Nanobody substitutions against a Bacteroidota helix-turn-helix protein

The target is a helix-turn-helix domain protein from Bacteroidota, or possibly one domain of it. The site is mostly helical, with a hydrophobic patch, a run of glutamates and an adjoining loop rich in proline and methionine.

Target: MERIENNSDYYIALSKIESFIARGFDNLSVKETKELETLSLLVEQFETDKYPMPMQASITDVLQNIMHEKKMNKSQLSAFLEIPNSTLSSILNGKKKINMGIAKKLHSKLHIDGNLILETV

Starting nanobody: QVQLVESGGGLVQAGGSLRLSCAASRYTLNLLSMAWFRRAPGKEREFVAAISQTGGRTYYADSVKGRFTISRDHAKNTVSLQMNSLRPEDTAVYYCAIVPSIREAGLVDLADYWGQGTRVTVSA

A model of the two together, with the target as the first chain:
């Protein structure tokens, strides 16, 4: 299979991948291993195009989850983070990029993953 | 049969962090999509997170979104789960598994591809 153009091709590709997994990878020829790699990439591309991306957590999503979990409003969260309420509002609305000072507070006080923070700076 | 080895579990206080790792001794994980599942005492296995072959797509259960991050390192042939803001309800044995795709991650009935699991205990 060189391309996945429709749902029929997609399910054929998935079925082939599942059959390779069921046989065990030690039982695949070199040609079959290459086919498995190709099919897996084609499936990923089709899912990317056909089924819009599952949302990765953003810094906004993380902050909203924290407010929900801790039963905090924006004013309470901004006080906890020791940042202005207007700054937090701007971050949540996407109007302000996080500087290094704010990034440090997010990491130290809320334990947000440093790699996620750096991707938003 | 591919042997998957989970590691990084342990006892941690609520609000703490752990990083789980998944490796294969005889097989490159780079060829397929991978997922993490967990099983709490008295419950069925449930989906946690999945990552595509390239790492370009990820998917999370709603219960862990914003707290957990799945990643892969093709050079080290590993898949990891960074777990932040842990809660007592995250207490479970965590398993990694090979899945045909991110979309098919919830249809894992391939018992032969389960890892041994790693226990995570989150105390109040």
């Amino acid at each position: 299979m060189e391309r996945i153009e429709n749902n029929s091709d997609y399910y054929i590709a998935l079925s082939k991948i599942e059959s390779f997994i069921a046989r065990g990878f030690d039982n695949l020829s070199v040609k079959e291993t290459k086919e498995l790699e190709t099919l897996s990439l084609l499936v990923e591309q089709f899912e990317t195009d056909k089924y819009p991306m599952p949302m990765q957590a953003s810094i906004t999503d993380v902050l909203q989850n924290i407010m929900h979990e801790k039963k905090m409003n924006k004013s309470q969260l901004s006080a906890f983070l020791e940042i202005p309420n207007s700054t937090l509002s701007s971050i949540l609305n996407g109007k302000k990029k996080i500087n290094m000072g704010i990034a440090k507070k997010l990491h130290s006080k809320l334990h947000i993953d440093g790699n996620l923070i750096l991707e938003t700076v | 049969q591919v042997q998957l080895v989970e590691s990084g579990g342990g006892l941690v206080q609520a609000g703490g962090s752990l990083r789980l790792s998944c490796a294969a001794s005889r097989y490159t994980l780079n060829l397929l999509s991978m997922a993490w599942f967990r099983r709490a005492p008295g419950k069925e296995r449930e989906f946690v997170a999945a990552i595509s072959q390239t790492g370009g797509r990820t998917y999370y259960a709603d219960s862990v979104k914003g707290r957990f991050t799945i990643s892969r390192d093709h050079a080290k042939n590993t898949v990891s789960l960074q777990m932040n803001s842990l809660r007592p309800e995250d207490t479970a044995v965590y398993y990694c598994a090979i899945v045909p795709s991110i979309r098919e991650a919830g249809l894992v009935d391939l018992a032969d591809y389960w890892g041994q699991g790693t226990r995570v205990t989150v105390s109040a």

All structures and binding outcomes here are computed rather than measured. Numbering runs sequentially along each chain, without an antibody scheme. Substitutions are always in the binder, and each candidate builds on the best design so far.

1. L31N changes a CDR1 leucine that rests against target E37 and hydrogen-bonds through its backbone to target S40; S101H replaces a CDR3 serine bonded to target E47. Relative to the start, the pair is predicted to disfavor complex formation and is dropped. No reliable pose emerges, so the cause is unclear.

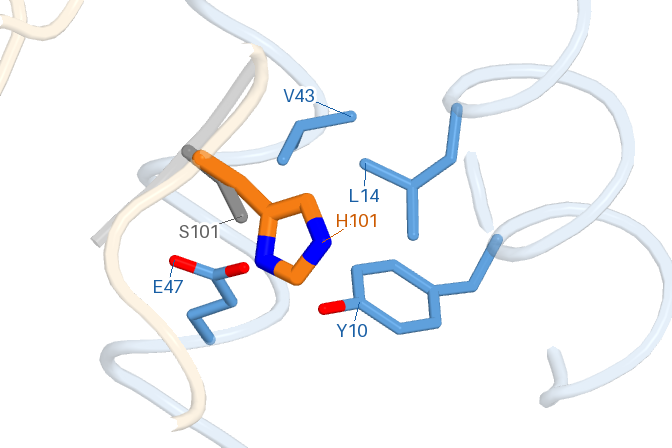
S101H overlaid on the earlier pose, with the old side chain gray, the new one orange, and target Y10, L14, V43 and E47 blue. Here and below, any dashes link polar atoms that lie close in one sampled model; the description keeps to bonds found in a majority of the models.

2. T54L replaces a CDR2 threonine that hydrogen-bonds to target E44 through side chain and backbone, while Y113T removes a CDR3 ring lying against target I21. With both in place, the modelled binder underperforms the start, which stays. Its placement is uncertain, but losing the hydroxyl at 54 or the ring at 113 could be responsible.

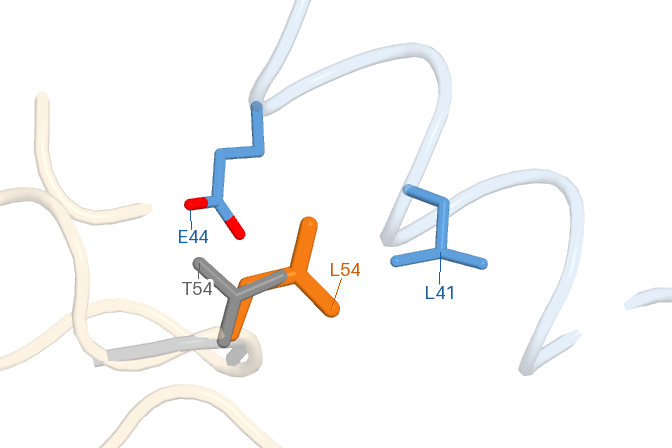
T54L overlaid on the earlier pose, beside target L41 and E44.

3. L31F enlarges the leucine against target E37, and R103Q shortens a CDR3 arginine that bonds to target Y11 and lies along target E47 and Y51. Swap these in and predicted binding ends up about the same, so neither is kept. F31 preserves the leucine's contacts, while Q103 keeps the packing without the hydrogen bond, suggesting that bond is dispensable.

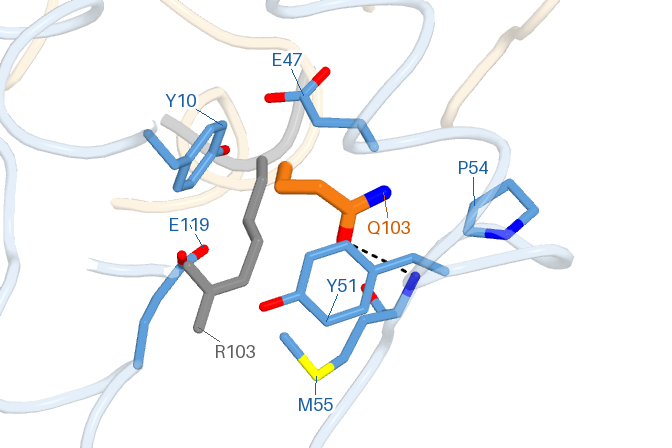
R103Q among target Y10, E47, Y51, P54 and M55.

4. G56R replaces a CDR2 glycine that grazes target E44, and V99A trims a CDR3 valine with no persistent target contact. Following these substitutions, the binder is expected to bind more tightly, and both carry forward. The pose shifts, yet neither residue gains a partner, so the contacts leave the improvement unexplained.

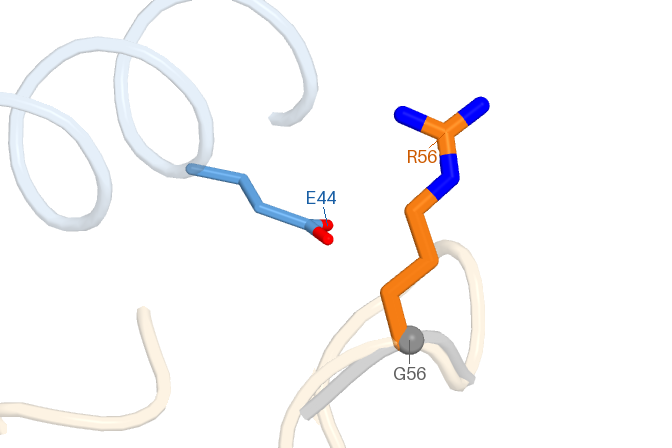
G56R beside target E44.

5. S101K replaces the serine bonded to target E47, and E104Y changes a CDR3 glutamate resting on target L14. Relative to the best design so far, the pair seems to disfavor complex formation in the prediction and is discarded. There is no dependable pose to inspect. Lysine complements glutamate in charge, but may be too long here.

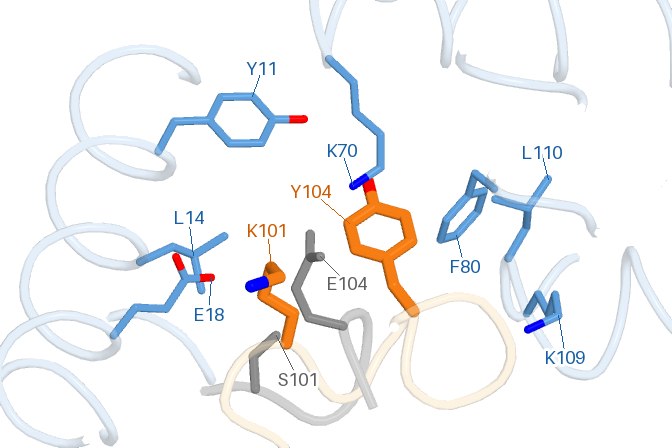
E104Y and S101K overlaid on the earlier pose, with target Y11, L14 and E18.

6. Y27M replaces a CDR1 tyrosine touching target F25 and T33; Q53D replaces a CDR2 glutamine bonded to the backbone of target L41 and, through its own backbone, to target E44. With these in place, the binder is predicted to underperform, and both are dropped. M27 retains only target F25, while D53 loses those bonds and brings negative charge close to target E44. Repulsion probably contributes.

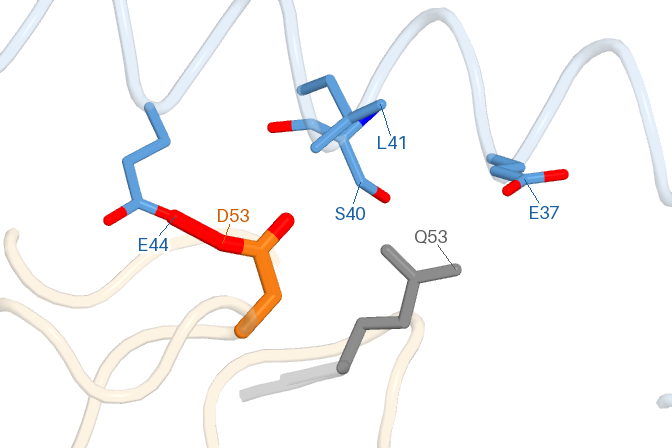
Q53D near target E37, S40, L41 and E44.

7. In CDR3, I102F changes a residue that brushes target E47, and E104L replaces the glutamate on target L14. Swap them in and the result is a stronger predicted binder, so both stay. The F102 backbone now bonds to target E47, and L104 keeps the contact with target L14. Leucine plausibly suits that nonpolar neighbor better, although the pose also moves and the credit cannot be divided.

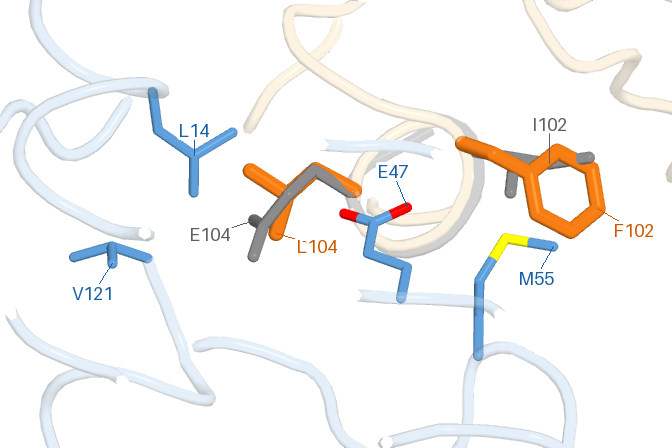
E104L and I102F with target L14, E47 and M55.

8. V108Y and D109G alter CDR3 residues that have no lasting contact with the target. Following these changes, the binder is expected to bind about as tightly as the best design so far, and neither is retained. Y108 lies against target E18 and hydrogen-bonds to it, while G109 remains unengaged. The new bond may only repay the cost of displacing water.

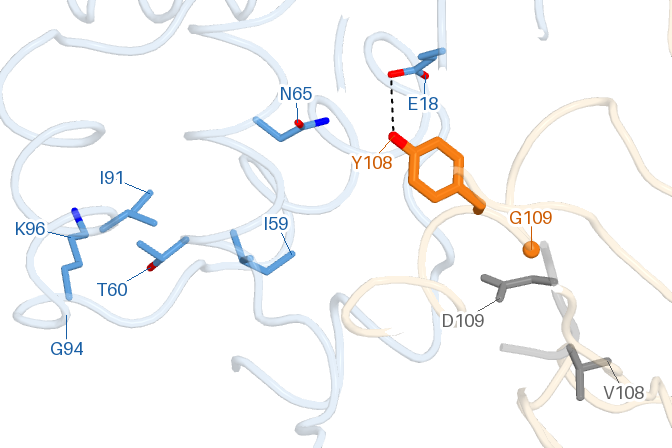
V108Y and D109G with target E18, I59, T60 and N65.

9. Q53R replaces the glutamine, now resting on target S40 with its backbone bonded to target E44; L107S shrinks a CDR3 leucine lacking a regular partner. Relative to the best design so far, the pair seems to leave predicted complex formation unaffected and is set aside. R53 adds hydrogen bonds to target S40 and the backbone of target E37, while S107 skims target M55. Either those bonds add little or the serine offsets them.

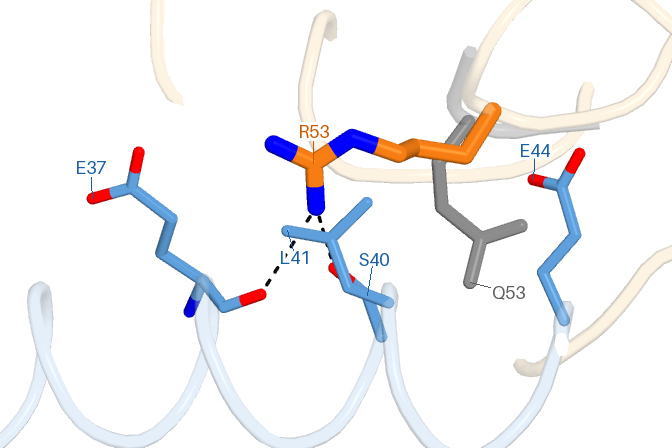
Q53R among target E37, S40, L41 and E44.

10. Q53R again replaces the glutamine on target S40, this time with G106V at a CDR3 glycine lightly touching target M55. With this pair in place, the modelled binder outperforms the best design so far, and both carry forward. R53 repeats its bonds and adds a salt bridge to target E37, while the V106 backbone bonds to target K97. Arginine appears to suit this acidic helix, but candidate 9 shows that the accompanying substitution matters.

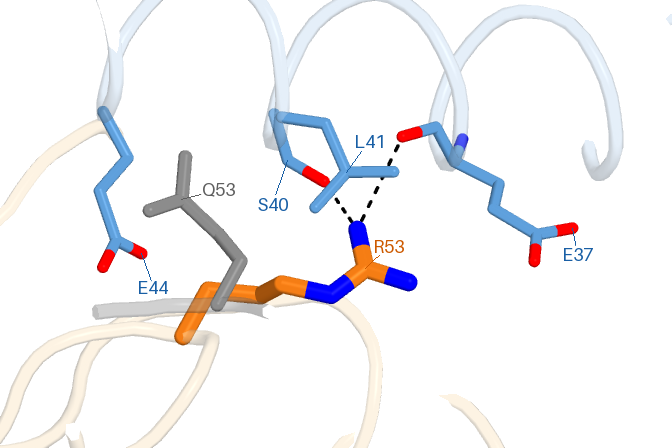
Q53R with target E37, S40, L41 and E44.

11. R57W replaces a CDR2 arginine that leans on target T48 and bonds to the backbone of target Y51; L107W enlarges a leucine now against target M55. Swap in both and the binder is predicted to end up weaker, so neither stays. W57 bonds to target T48 and touches target M53 and P54, while W107 moves to target Q56 and A57. The added packing may not compensate for losing the arginine's hold on the loop backbone.

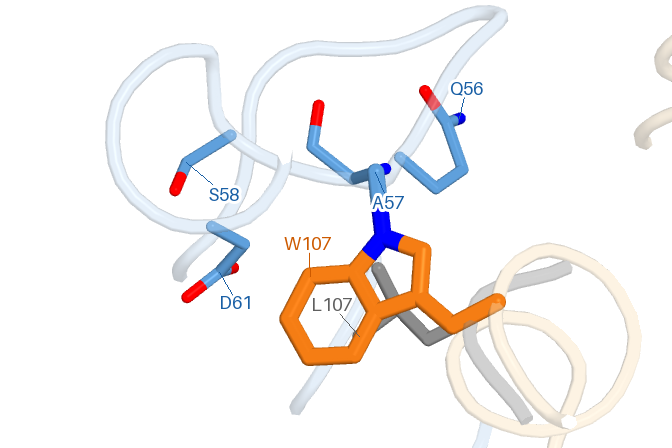
L107W near target Q56, A57, S58 and D61.

12. D109Q replaces an aspartate that now touches target N99 and shares a backbone hydrogen bond with target I98; L110Y changes its CDR3 neighbor, currently without a stable contact. Following these substitutions, the binder is expected to bind more tightly, and both are kept. Q109 and Y110 merely graze target D61 and E18, respectively. The benefit may be indirect, since the shifted pose brings binder Y59, F102 and R103 into contact with target M53, P54 and Y10, in that order.

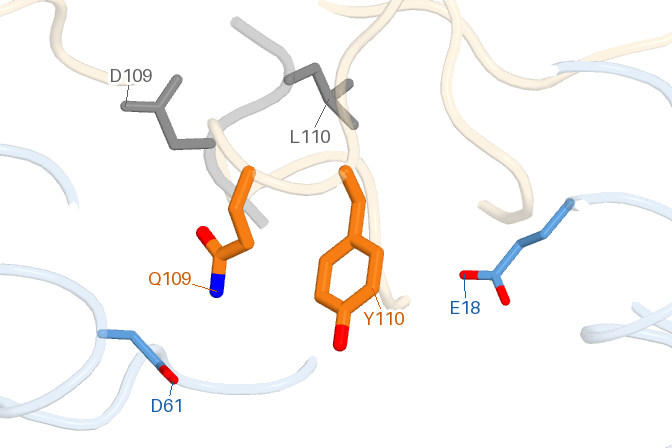
D109Q and L110Y with target E18 and D61.

13. T54Q lengthens the threonine bonded to target E44, and R57Y replaces the arginine now bonded to the backbone of target Y51 and P52. Relative to the best design so far, the pair is predicted to disfavor complex formation strongly and is rejected. Q54 hardly reaches target E44, Y57 only rests on target T48, and binder S52 also loses its bond to target E44. Disruption of this CDR2 network is the likely cause.

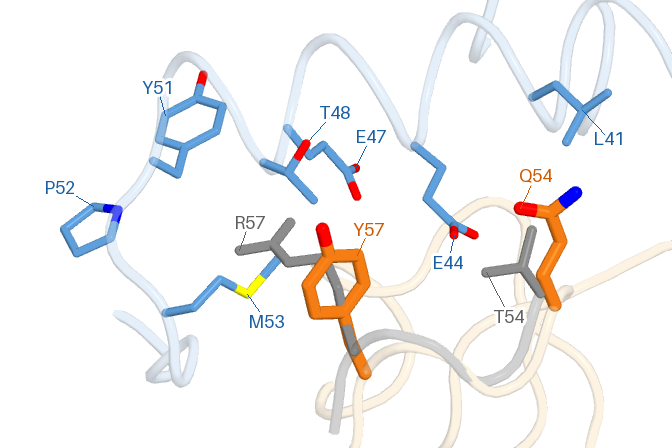
T54Q and R57Y near target E44, T48, Y51 and P52.

14. L31I reshapes the leucine lying against target L36 and E37, and S101D puts an acid in place of the serine bonded to target E47. With both present, the modelled binder underperforms by a wide margin, and they are dropped. I31 touches target L36 and S40 but loses its backbone bond to the latter. D101 bonds to target Y10 but sits close to target E47, so repulsion may compound that loss.

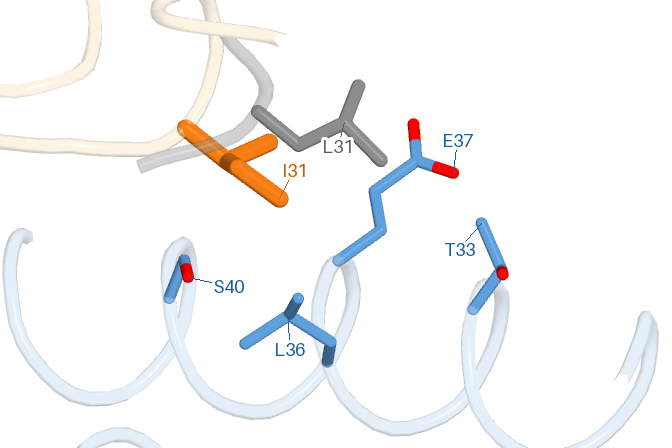
L31I among target T33, L36, E37 and S40.

15. R57W again removes the arginine holding the target loop backbone, and Y59W enlarges a CDR2 tyrosine lying across target M53 and P54. Swap these in and predicted binding ends up far weaker, so neither is adopted. W57 bonds to target T48 instead of the loop, W59 keeps only target P54, and binder F102 and R103 lose contact with that proline. The bulky rings may disturb how CDR2 and CDR3 share the loop.

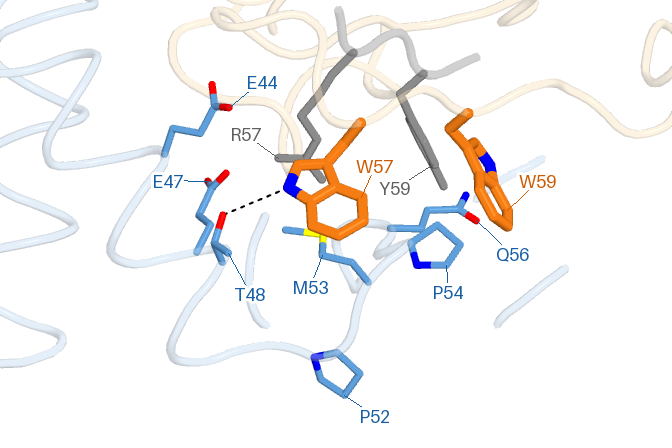
R57W and Y59W with target T48, P52, M53 and P54.

The best design overall is candidate 12, which carries Q53R, G56R, V99A, I102F, E104L, G106V, D109Q and L110Y. It is predicted to bind far better than the start, with a confidently modelled interface.

Final nanobody: QVQLVESGGGLVQAGGSLRLSCAASRYTLNLLSMAWFRRAPGKEREFVAAISRTGRRTYYADSVKGRFTISRDHAKNTVSLQMNSLRPEDTAVYYCAIAPSFRLAVLVQYADYWGQGTRVTVSA

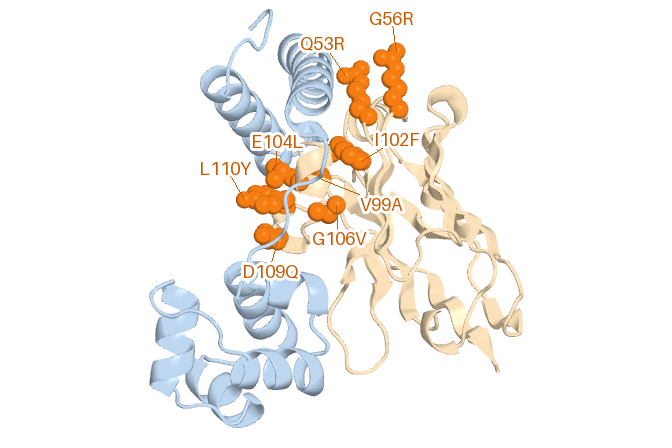
The final complex, with the target pale blue, the binder pale orange and side chains that differ from the start as orange spheres.

Because substitutions came in pairs, preferences at single positions remain inferences. Along the acidic helix, the predictions favor small hydroxyl side chains: binder S52 and T54 at target E44, and binder S101 at target E47. They also favor arginine at binder 53, reaching toward target E37 and S40, and at binder 57, holding the backbone of target Y51 and P52.

Elsewhere they favor nonpolar packing. Binder L32, I98 and Y113 cover target I21 and F25, binder L31 meets target L36, and binder L104 meets target L14. Binder Y59, F102, R103 and L107 lie along the target loop from M53 to A57. The predictions argue against acids at binder 53 or 101, longer side chains at 54 or 101, and aromatic rings at 57.